# Antibody Fv mutations against a Campylobacterales plasmid stabilization protein

The target is a plasmid stabilization protein from Campylobacterales: MKIVYEEHFVKSLKNILSYIALDKKSAAKTFKSKLITHIGQIPNNPKMYKKSFYSNDETYRDMAFQGYTVTYKIEQTEIKILEIFKWQDK

The starting Fv, with its heavy (H:) and light (L:) chains each numbered sequentially: VH: EVQLVQSGAEVKKPGESLKISCKGSGYTSTNDYIAWVRQMPGKGLEWMGMIDLAGLMTRYSPSFQGQVTISADKSITTAYLQWSSLKASDTAMYYCARILHDDDDFGIYWGQGTLVTVSS VL: DIVMTQTPLSSPVTLGQPASISCRSSQSKNSYGQDIQVSWLQQRPGQPPRLLIYKNSNRFSGVPDRFSGSGAGTDFTLKISRVEAEDVGVYYCMQMSRYPPTFGGGTKVEIK

Predicted structure:
């Protein structure tokens, strides 16, 4: 299965990384690197993270990462990474 | 059987701190959510917020953001609701609820409630 | 926030007769473009709430079959086919399809 990063996720991640970099640029790089590594494990077991709380559809999943939630969708041949956010704003 | 057991009733004065607890039993999953719900005397139910036990991430209803703290200790399957400075308007019944919202399962399991009375 | 509006506020019912409770949501869709889903709760006098119906129409385990839920879009209904004395209490609709979860204002069912 291939991983596809959706435009909304990319925009949100850039904003999060910019926020982290205001405090410490190396922390932003580490955050991104660890995040991509965790996402890379999803194809091995696509349902390893629980169903998205607000979704009616079990193909939507929520991965918890360092106080953020990454929402992804399991499709036939790909994992779509849809969004990253803090829970208080979803 | 799934049970949530809340700490006992509290009588407090304005300005005091308080931490009430909600201990779960009869389940083994750490992927559950624990919500806190307020019921003011003679009123309906109000969602205060929720903790996702998988990552200890919290999300508050806008009305309660900054007013309370929700936390958990996964090692003893216990969630907490806490105030740094109580007000008389915090007098209410407080329920915790375990929410199971997974692929094959849905459930809401309620604690017995904790009555908090705040008066001079 | 999704506002859940319940009617009636109070439903006095003759024992053995039906009761019907309506819930209207201010929106029909969640953030994913999926239809919202409604749960129904019962709160007997002096007791915590109890789940009756989830996903609009599914009875929760241990709930008598005289309770049924229906609805779609923004209009949802809980029905009690024959009200019994133990059914006295306040009934709430609830959505957890969109942040934050919200409750209806409640409907008191009582025997007249």
């Amino acid at each position: 299965m291939k991983i596809v990063y959706e435009e909304h996720f990319v925009k949100s991640l850039k904003n999060i990384l910019s926020y982290i970099a205001l405090d410490k640029k190396s922390a932003a790089k580490t955050f991104k690197s660890k995040l991509i590594t965790h996402i890379g494990q999803i194809p091995n077991n696509p349902k390893m993270y629980k169903k998205s709380f607000y979704s009616n559809d079990e193909t939507y999943r929520d991965m918890a990462f360092q106080g953020y939630t990454v929402t992804y969708k399991i499709e036939q041949t790909e994992i779509k990474i849809l969004e990253i956010f803090k829970w208080q704003d979803k | 059987e799934v049970q949530l057991v809340q700490s006992g009733a509290e009588v407090k004065k304005p300005g005091e701190s308080l931490k009430i607890s909600c201990k779960g039993s009869g389940y083994t999953s750490t992927n559950d959510y624990i919500a806190w719900v307020r019921q003011m005397p003679g009123k309906g139910l109000e969602w205060m917020g929720m903790i996702d036990l998988a990552g200890l991430m919290t999300r508050y209803s806008p009305s309660f953001q900054g007013q309370v703290t929700i936390s958990a200790d996964k090692s003893i399957t216990t969630a907490y609701l806490q105030w740094s400075s109580l007000k008389a308007s915090d007098t209410a019944m407080y329920y915790c609820a375990r929410i199971l919202h997974d692929d094959d399962d849905f459930g809401i399991y309620w604690g017995q409630g904790t009555l908090v009375t705040v008066s001079s | 926030d999704i506002v859940m509006t319940q009617t009636p506020l109070s439903s006095p019912v003759t024992l053995g007769q039906p009761a019907s409770i309506s819930c209207r949501s201010s929106q029909s869709k969640n953030s994913y473009g999926q239809d919202i889903q409604v749960s129904w709760l019962q709160q007997r006098p002096g007791q915590p709430p109890r789940l009756l119906i989830y996903k609009n129409s599914n009875r929760f385990s241990g709930v008598p079959d005289r309770f049924s839920g229906s609805g779609a879009g923004t209009d949802f209904t809980l029905k009690i086919s024959r009200v019994e004395a133990e059914d006295v209490g306040v009934y709430y609709c609830m959505q957890m399809s969109r942040y934050p979860p919200t409750f209806g204002g409640g409907t008191k069912v009582e025997i007249k």

Every structure and outcome here comes from a computational prediction, and none has been measured at the bench.

## Round 1: H:D52L

H:Asp52 in CDR-H2 forms a salt bridge with target Lys50 and rests against target Trp87. With leucine in its place, predicted binding is reduced, so the starting design remains the current lead.

The variant cannot be placed on the target reliably, which leaves its contacts unknown. Leucine is branched like aspartate but uncharged, so the likely cost is leaving the lysine without its acidic partner.

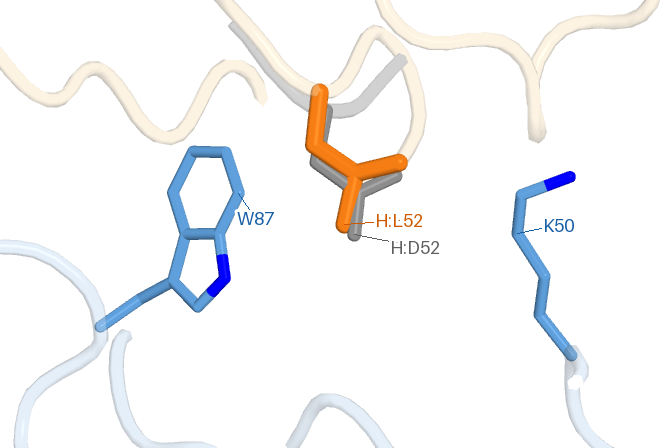
H:D52L beside target Lys50 and Trp87, with the old side chain in gray, the new one in orange and target residues in blue. Here and below, any dashes link polar atoms that lie close in one sampled model; a bond that most other predictions lack is treated as absent in the text.

## Round 2: L:N30I

In CDR-L1, L:Asn30 hydrogen-bonds to the backbone of target Tyr54. Changing it to isoleucine makes predicted affinity much lower.

No dependable binding geometry emerges. Isoleucine's side chain cannot hydrogen-bond, and its branch near the main chain may also disturb the loop. Either could matter where the binder reaches in to the target's backbone.

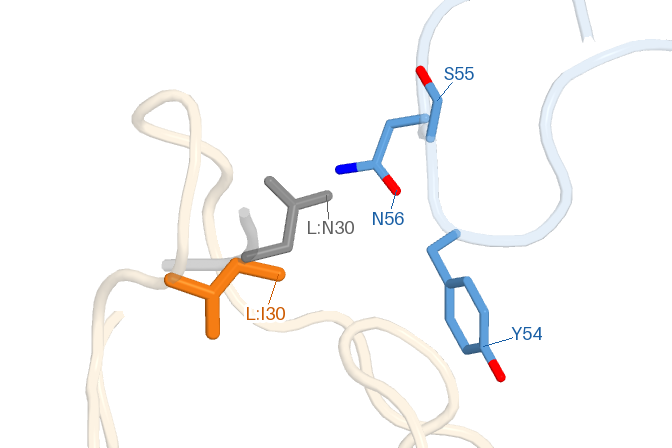
L:N30I, with the variant superimposed on the earlier design's pose near target Tyr54, Ser55 and Asn56.

## Round 3: H:Y33V

Valine replaces H:Tyr33, a CDR-H1 residue that hydrogen-bonds to target Lys50 and lies against target Lys50, Phe53 and Trp87. Predicted affinity decreases sharply.

The modelled complex is too uncertain to read. Valine has no hydroxyl and far less reach than tyrosine, so it probably cannot span the lysine and the aromatic rings.

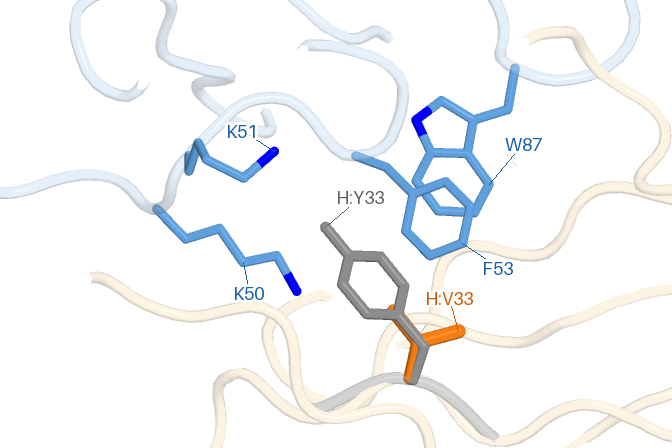
H:Y33V, overlaid on the earlier design's pose, with target Lys50, Lys51, Phe53 and Trp87.

## Round 4: H:D103S

H:Asp103 in CDR-H3 has mixed surroundings: it forms a salt bridge with target Arg61 but also sits near the negative charge of target Glu58. Serine here gives lower predicted affinity.

There is no trustworthy pose to inspect. A neutral side chain gives up both the attraction and the repulsion, so the result suggests that the salt bridge is worth more than the nearby glutamate costs.

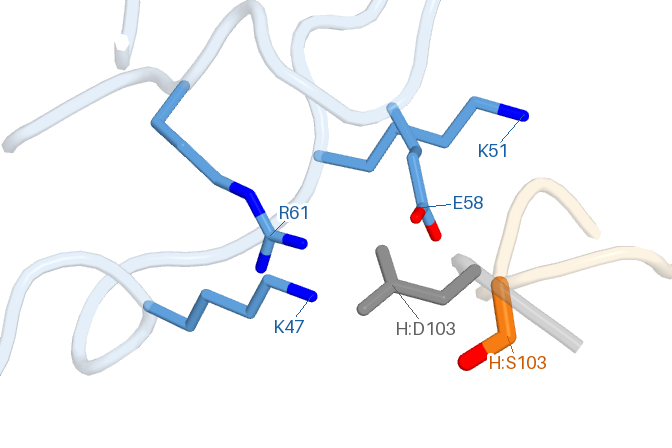
H:D103S among target Lys47, Lys51, Glu58 and Arg61.

## Round 5: H:D103R

This mutation reverses the charge of the same aspartate, next to target Glu58 and Arg61. Predicted binding is reduced relative to the current lead.

Again the variant's placement is uncertain. Arginine could in principle pair with the glutamate, but it also brings a bulky positive group toward target Arg61, and losing that partner seems to dominate.

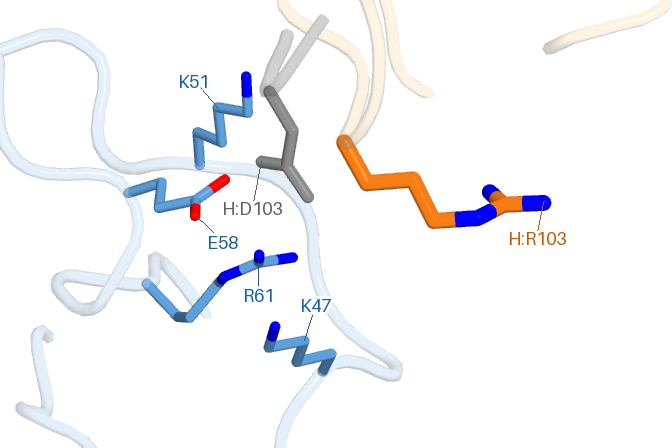
H:D103R with target Lys47, Lys51, Glu58 and Arg61.

## Round 6: L:R98K

L:Arg98 in CDR-L3 only grazes target Tyr54, and lysine keeps its positive charge. Predicted affinity decreases.

The prediction does not settle on a pose, and so faint an original contact does not explain the result. Arginine may help support the loop's shape, but that is conjecture.

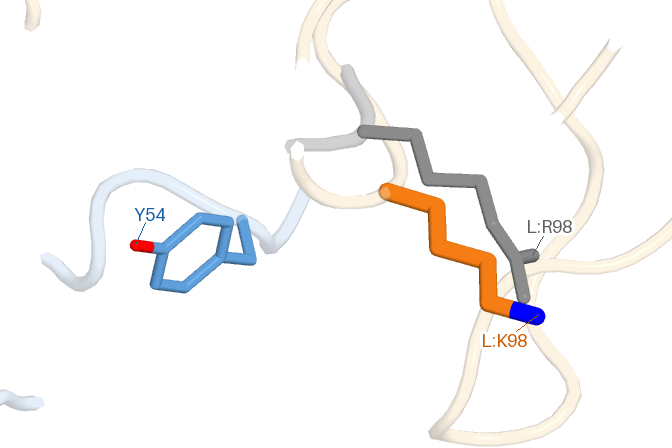
L:R98K next to target Tyr54.

## Round 7: L:D35S

L:Asp35 in CDR-L1 uses its backbone to hydrogen-bond to target Asn56. With serine, predicted binding is essentially unchanged, and the current lead keeps aspartate.

Serine makes the same bond. Because the contact belongs to the main chain, it plausibly depends little on which small polar side chain is attached.

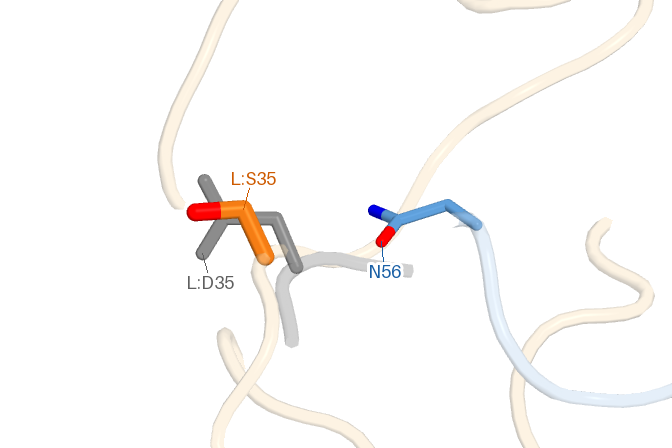
L:D35S beside target Asn56.

## Round 8: H:H101D

Aspartate replaces H:His101 in CDR-H3, which leans on target Lys51 and hydrogen-bonds both to it and to the backbone of target Phe53. Predicted affinity stays about the same, and the mutation is not carried forward.

The aspartate still lies against the lysine and now forms a salt bridge with it, but the backbone bond is gone. This looks like an even trade of polar interactions.

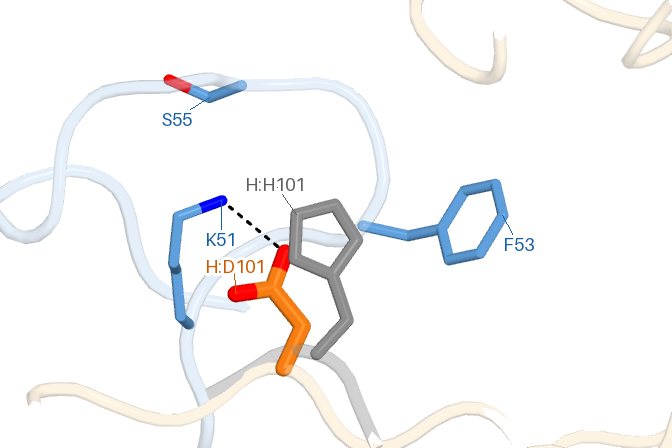
H:H101D with target Lys51, Phe53 and Ser55.

## Round 9: H:G55N

H:Gly55 in CDR-H2 has no consistent contact with the target. With asparagine there, predicted binding is improved, and this variant becomes the current lead.

The new side chain just brushes target Ala64, while H:Asp103 gains packing against target Glu58. These modest changes do not fully explain the gain, which may reflect a small adjustment in how the heavy chain sits.

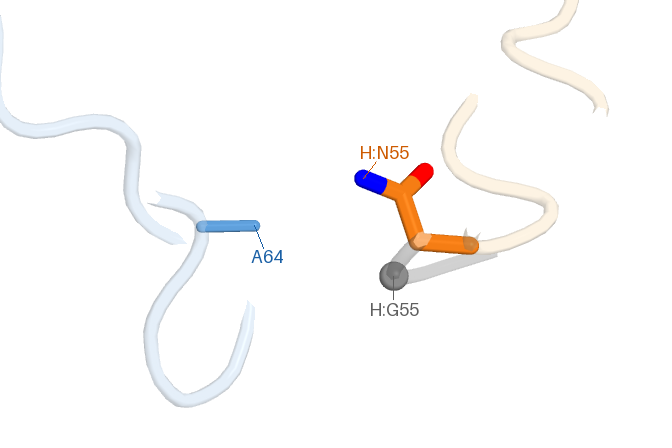
H:G55N near target Ala64.

## Round 10: L:Y99S

In CDR-L3, L:Tyr99 rests against target Tyr54. On changing it to serine, predicted affinity increases, making H:G55N + L:Y99S the current lead.

Serine still touches target Tyr54 and adds hydrogen bonds to it and to the backbone of target Lys90. H:Arg59 trades its own bond to that tyrosine for bonds to the backbone of target Trp87 and Lys90, while H:Tyr60 and L:Tyr32 lose some packing. A short side chain probably places its hydroxyl better here, though the surrounding rearrangement may contribute.

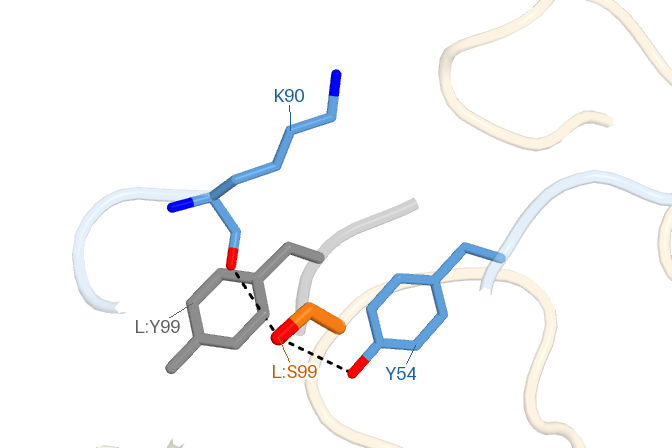
L:Y99S with target Tyr54 and Lys90.

## Round 11: L:S31R

Arginine replaces L:Ser31, a CDR-L1 residue in only glancing contact with target Lys90. Predicted affinity is higher, and the mutation joins the current lead.

L:Arg31 forms a salt bridge with target Glu83. Elsewhere, L:Gln34 gains a hydrogen bond to target Asp57 and framework residue H:Gln65 meets target Gln88. H:Met50 loses contact with target Trp87, and H:Arg59 loses its recent backbone bonds. The likeliest source of the gain is a long positive side chain reaching an acid that serine could not.

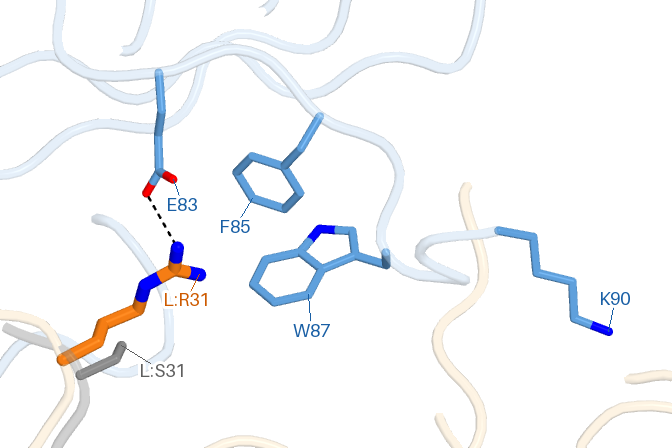
L:S31R among target Glu83, Phe85, Trp87 and Lys90.

## Round 12: L:R31K

Now L:Arg31, paired with target Glu83, becomes lysine. Predicted binding is about unchanged, so arginine stays.

Lysine forms the same salt bridge. That supports the idea that charge and reach matter here more than the particular shape of arginine's guanidinium group.

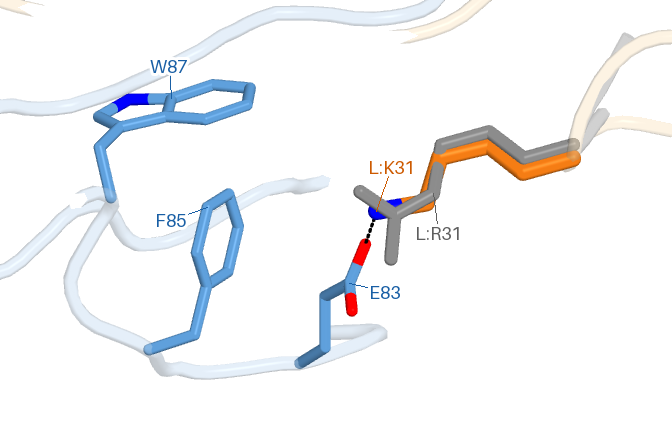
L:R31K with target Glu83, Phe85 and Trp87.

## Round 13: L:P101L

L:Pro101 in CDR-L3 sits against target Tyr54. Leucine at this position lowers predicted affinity.

The leucine contacts target Phe53 instead. L:Tyr32 also loses touch with target Tyr54, and L:Gln34 loses its bond to target Asp57. Added heavy-chain packing on target Trp87 apparently does not compensate. Proline's compact, rigid ring may hold CDR-L3 in a shape that suits this surface.

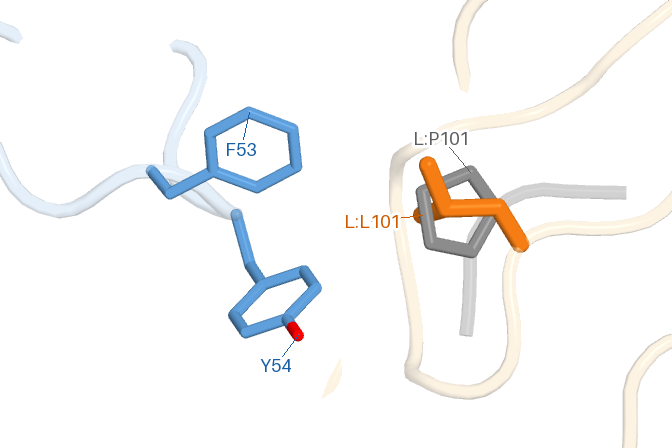
L:P101L beside target Phe53 and Tyr54.

## Round 14: H:D103R

Arginine is tried at H:Asp103 in the current lead, where the aspartate touches target Glu58 and forms a salt bridge with target Arg61. Predicted binding is greatly reduced.

The arginine pairs with neither and merely skims target Lys51. The light chain also loses contacts with target Tyr54 and Asp57. Although H:Asp104 is no longer close to the like charge of target Glu58, that relief seems small beside the missing salt bridge.

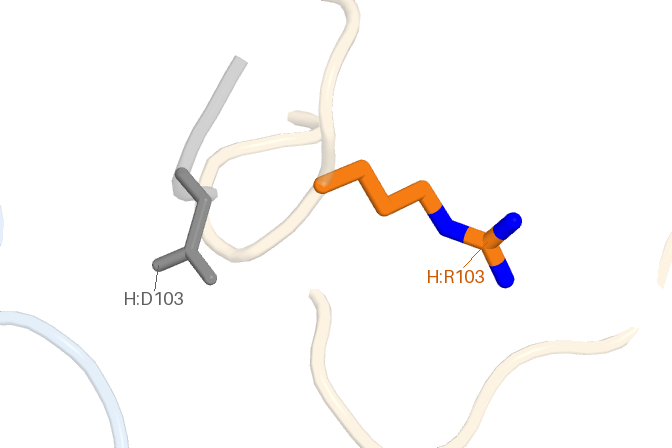
H:D103R, with the old binder superimposed on the new pose and no target residue near enough to draw.

## Round 15: H:M57Q

H:Met57 in CDR-H2 lies against target Ala64 and Gly67 in the current lead. Swapping it for glutamine leaves predicted affinity roughly level, and methionine is retained.

Glutamine hydrogen-bonds to target Thr69 and the backbone of target Tyr68. The two side chains are similar in length, and the new polar contacts appear to make up for the lost packing.

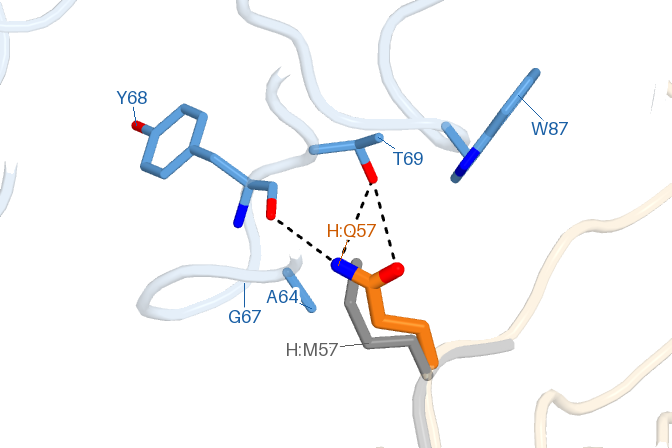
H:M57Q with target Ala64, Gly67, Tyr68, Thr69 and Trp87.

## Round 16: H:D103I

Isoleucine takes the place of H:Asp103, the neighbor of target Glu58 and salt-bridge partner of target Arg61. Predicted affinity is far lower.

Isoleucine keeps the packing against the glutamate but offers the arginine no charge, and light-chain contacts with target Tyr54 and Asp57 again drop away. Small polar, positive and hydrophobic replacements have all fared worse, which points to the negative charge as the important feature.

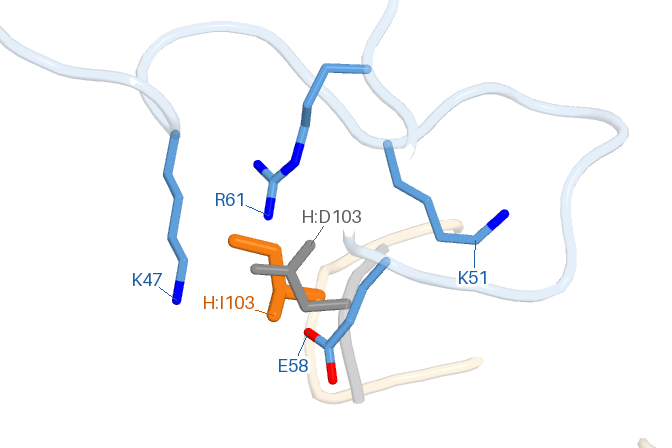
H:D103I among target Lys47, Lys51, Glu58 and Arg61.

## Round 17: L:M96V

L:Met96 in CDR-L3 contacts the ring of target Phe53. With the shorter valine, predicted binding is effectively unchanged, and the current lead keeps methionine.

Valine reaches the same ring, which suggests that either hydrophobic side chain will do. The bond from L:Gln34 to target Asp57 disappears here too, so its loss alone is unlikely to explain the earlier decreases.

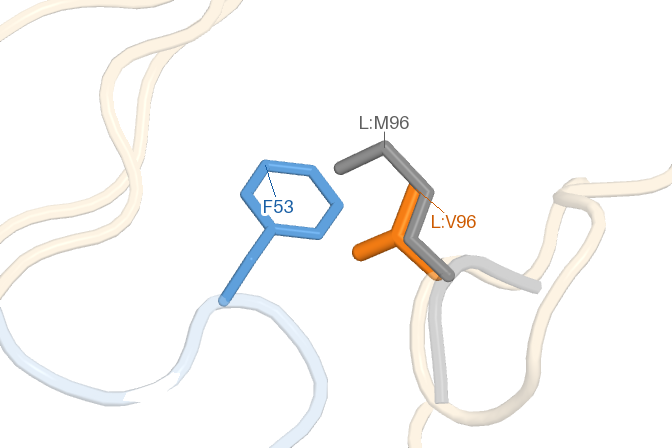
L:M96V next to target Phe53.

## Round 18: L:P101F

Phenylalanine replaces L:Pro101, which rests on target Tyr54. Predicted affinity decreases steeply.

The new ring touches both target Phe53 and Tyr54, and H:Tyr33, H:Met50 and H:Met57 gain packing on target Trp87, so the contacts do not account for the drop. As with leucine, extra bulk or the loss of proline's backbone constraint is a plausible cause, and the greater penalty for the larger residue fits crowding.

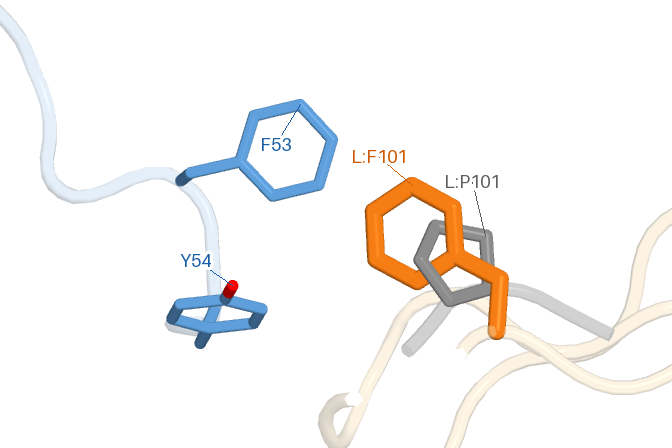
L:P101F beside target Phe53 and Tyr54.

## The best design and what the predictions favor

The best design of the series is H:G55N + L:S31R + L:Y99S, with a confidently modelled interface and much higher predicted affinity than the start.

Its sequence is: VH: EVQLVQSGAEVKKPGESLKISCKGSGYTSTNDYIAWVRQMPGKGLEWMGMIDLANLMTRYSPSFQGQVTISADKSITTAYLQWSSLKASDTAMYYCARILHDDDDFGIYWGQGTLVTVSS VL: DIVMTQTPLSSPVTLGQPASISCRSSQSKNRYGQDIQVSWLQQRPGQPPRLLIYKNSNRFSGVPDRFSGSGAGTDFTLKISRVEAEDVGVYYCMQMSRSPPTFGGGTKVEIK

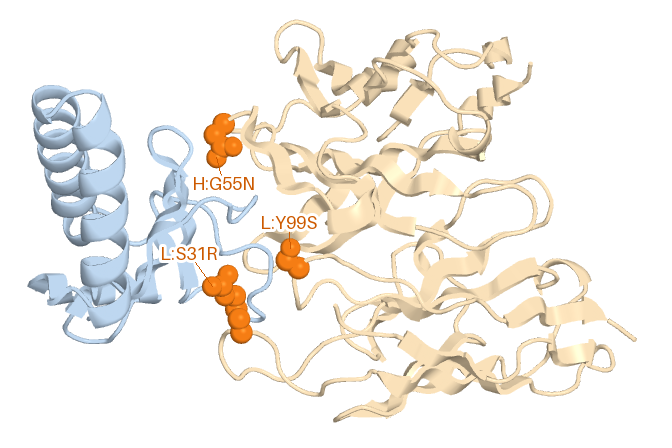
The whole final complex, with the target in pale blue, the binder in pale orange and side chains that differ from the start as orange spheres.

The predictions favor a binder that wraps the target loop from Lys50 to Glu58. At its center, target Phe53 is surrounded by H:Tyr33, H:Met50, H:Ile99, H:His101 and L:Met96. The large aromatic at H:33 is strongly preferred to valine, whereas L:96 accepts methionine or valine. Around target Tyr54, compact residues do best: asparagine at L:30 to bond with its backbone, serine at L:99 to add a hydrogen bond, and proline at L:101.

Around that core, the predictions favor matched charges: an acid at H:52 for target Lys50, an acid at H:103 for target Arg61, and arginine or lysine at L:31 for target Glu83. They also prefer asparagine to glycine at H:55 and arginine to lysine at L:98, for less clear reasons. There is latitude where a contact runs through the binder's backbone, as at L:35, or where one interaction can replace another, as with glutamine at H:57 and aspartate at H:101.

For predicted binding, the changes to avoid are removing the acids at H:52 and H:103, making L:Asn30 hydrophobic, shrinking H:Tyr33, and putting a bulky residue at L:101, even when it adds contacts.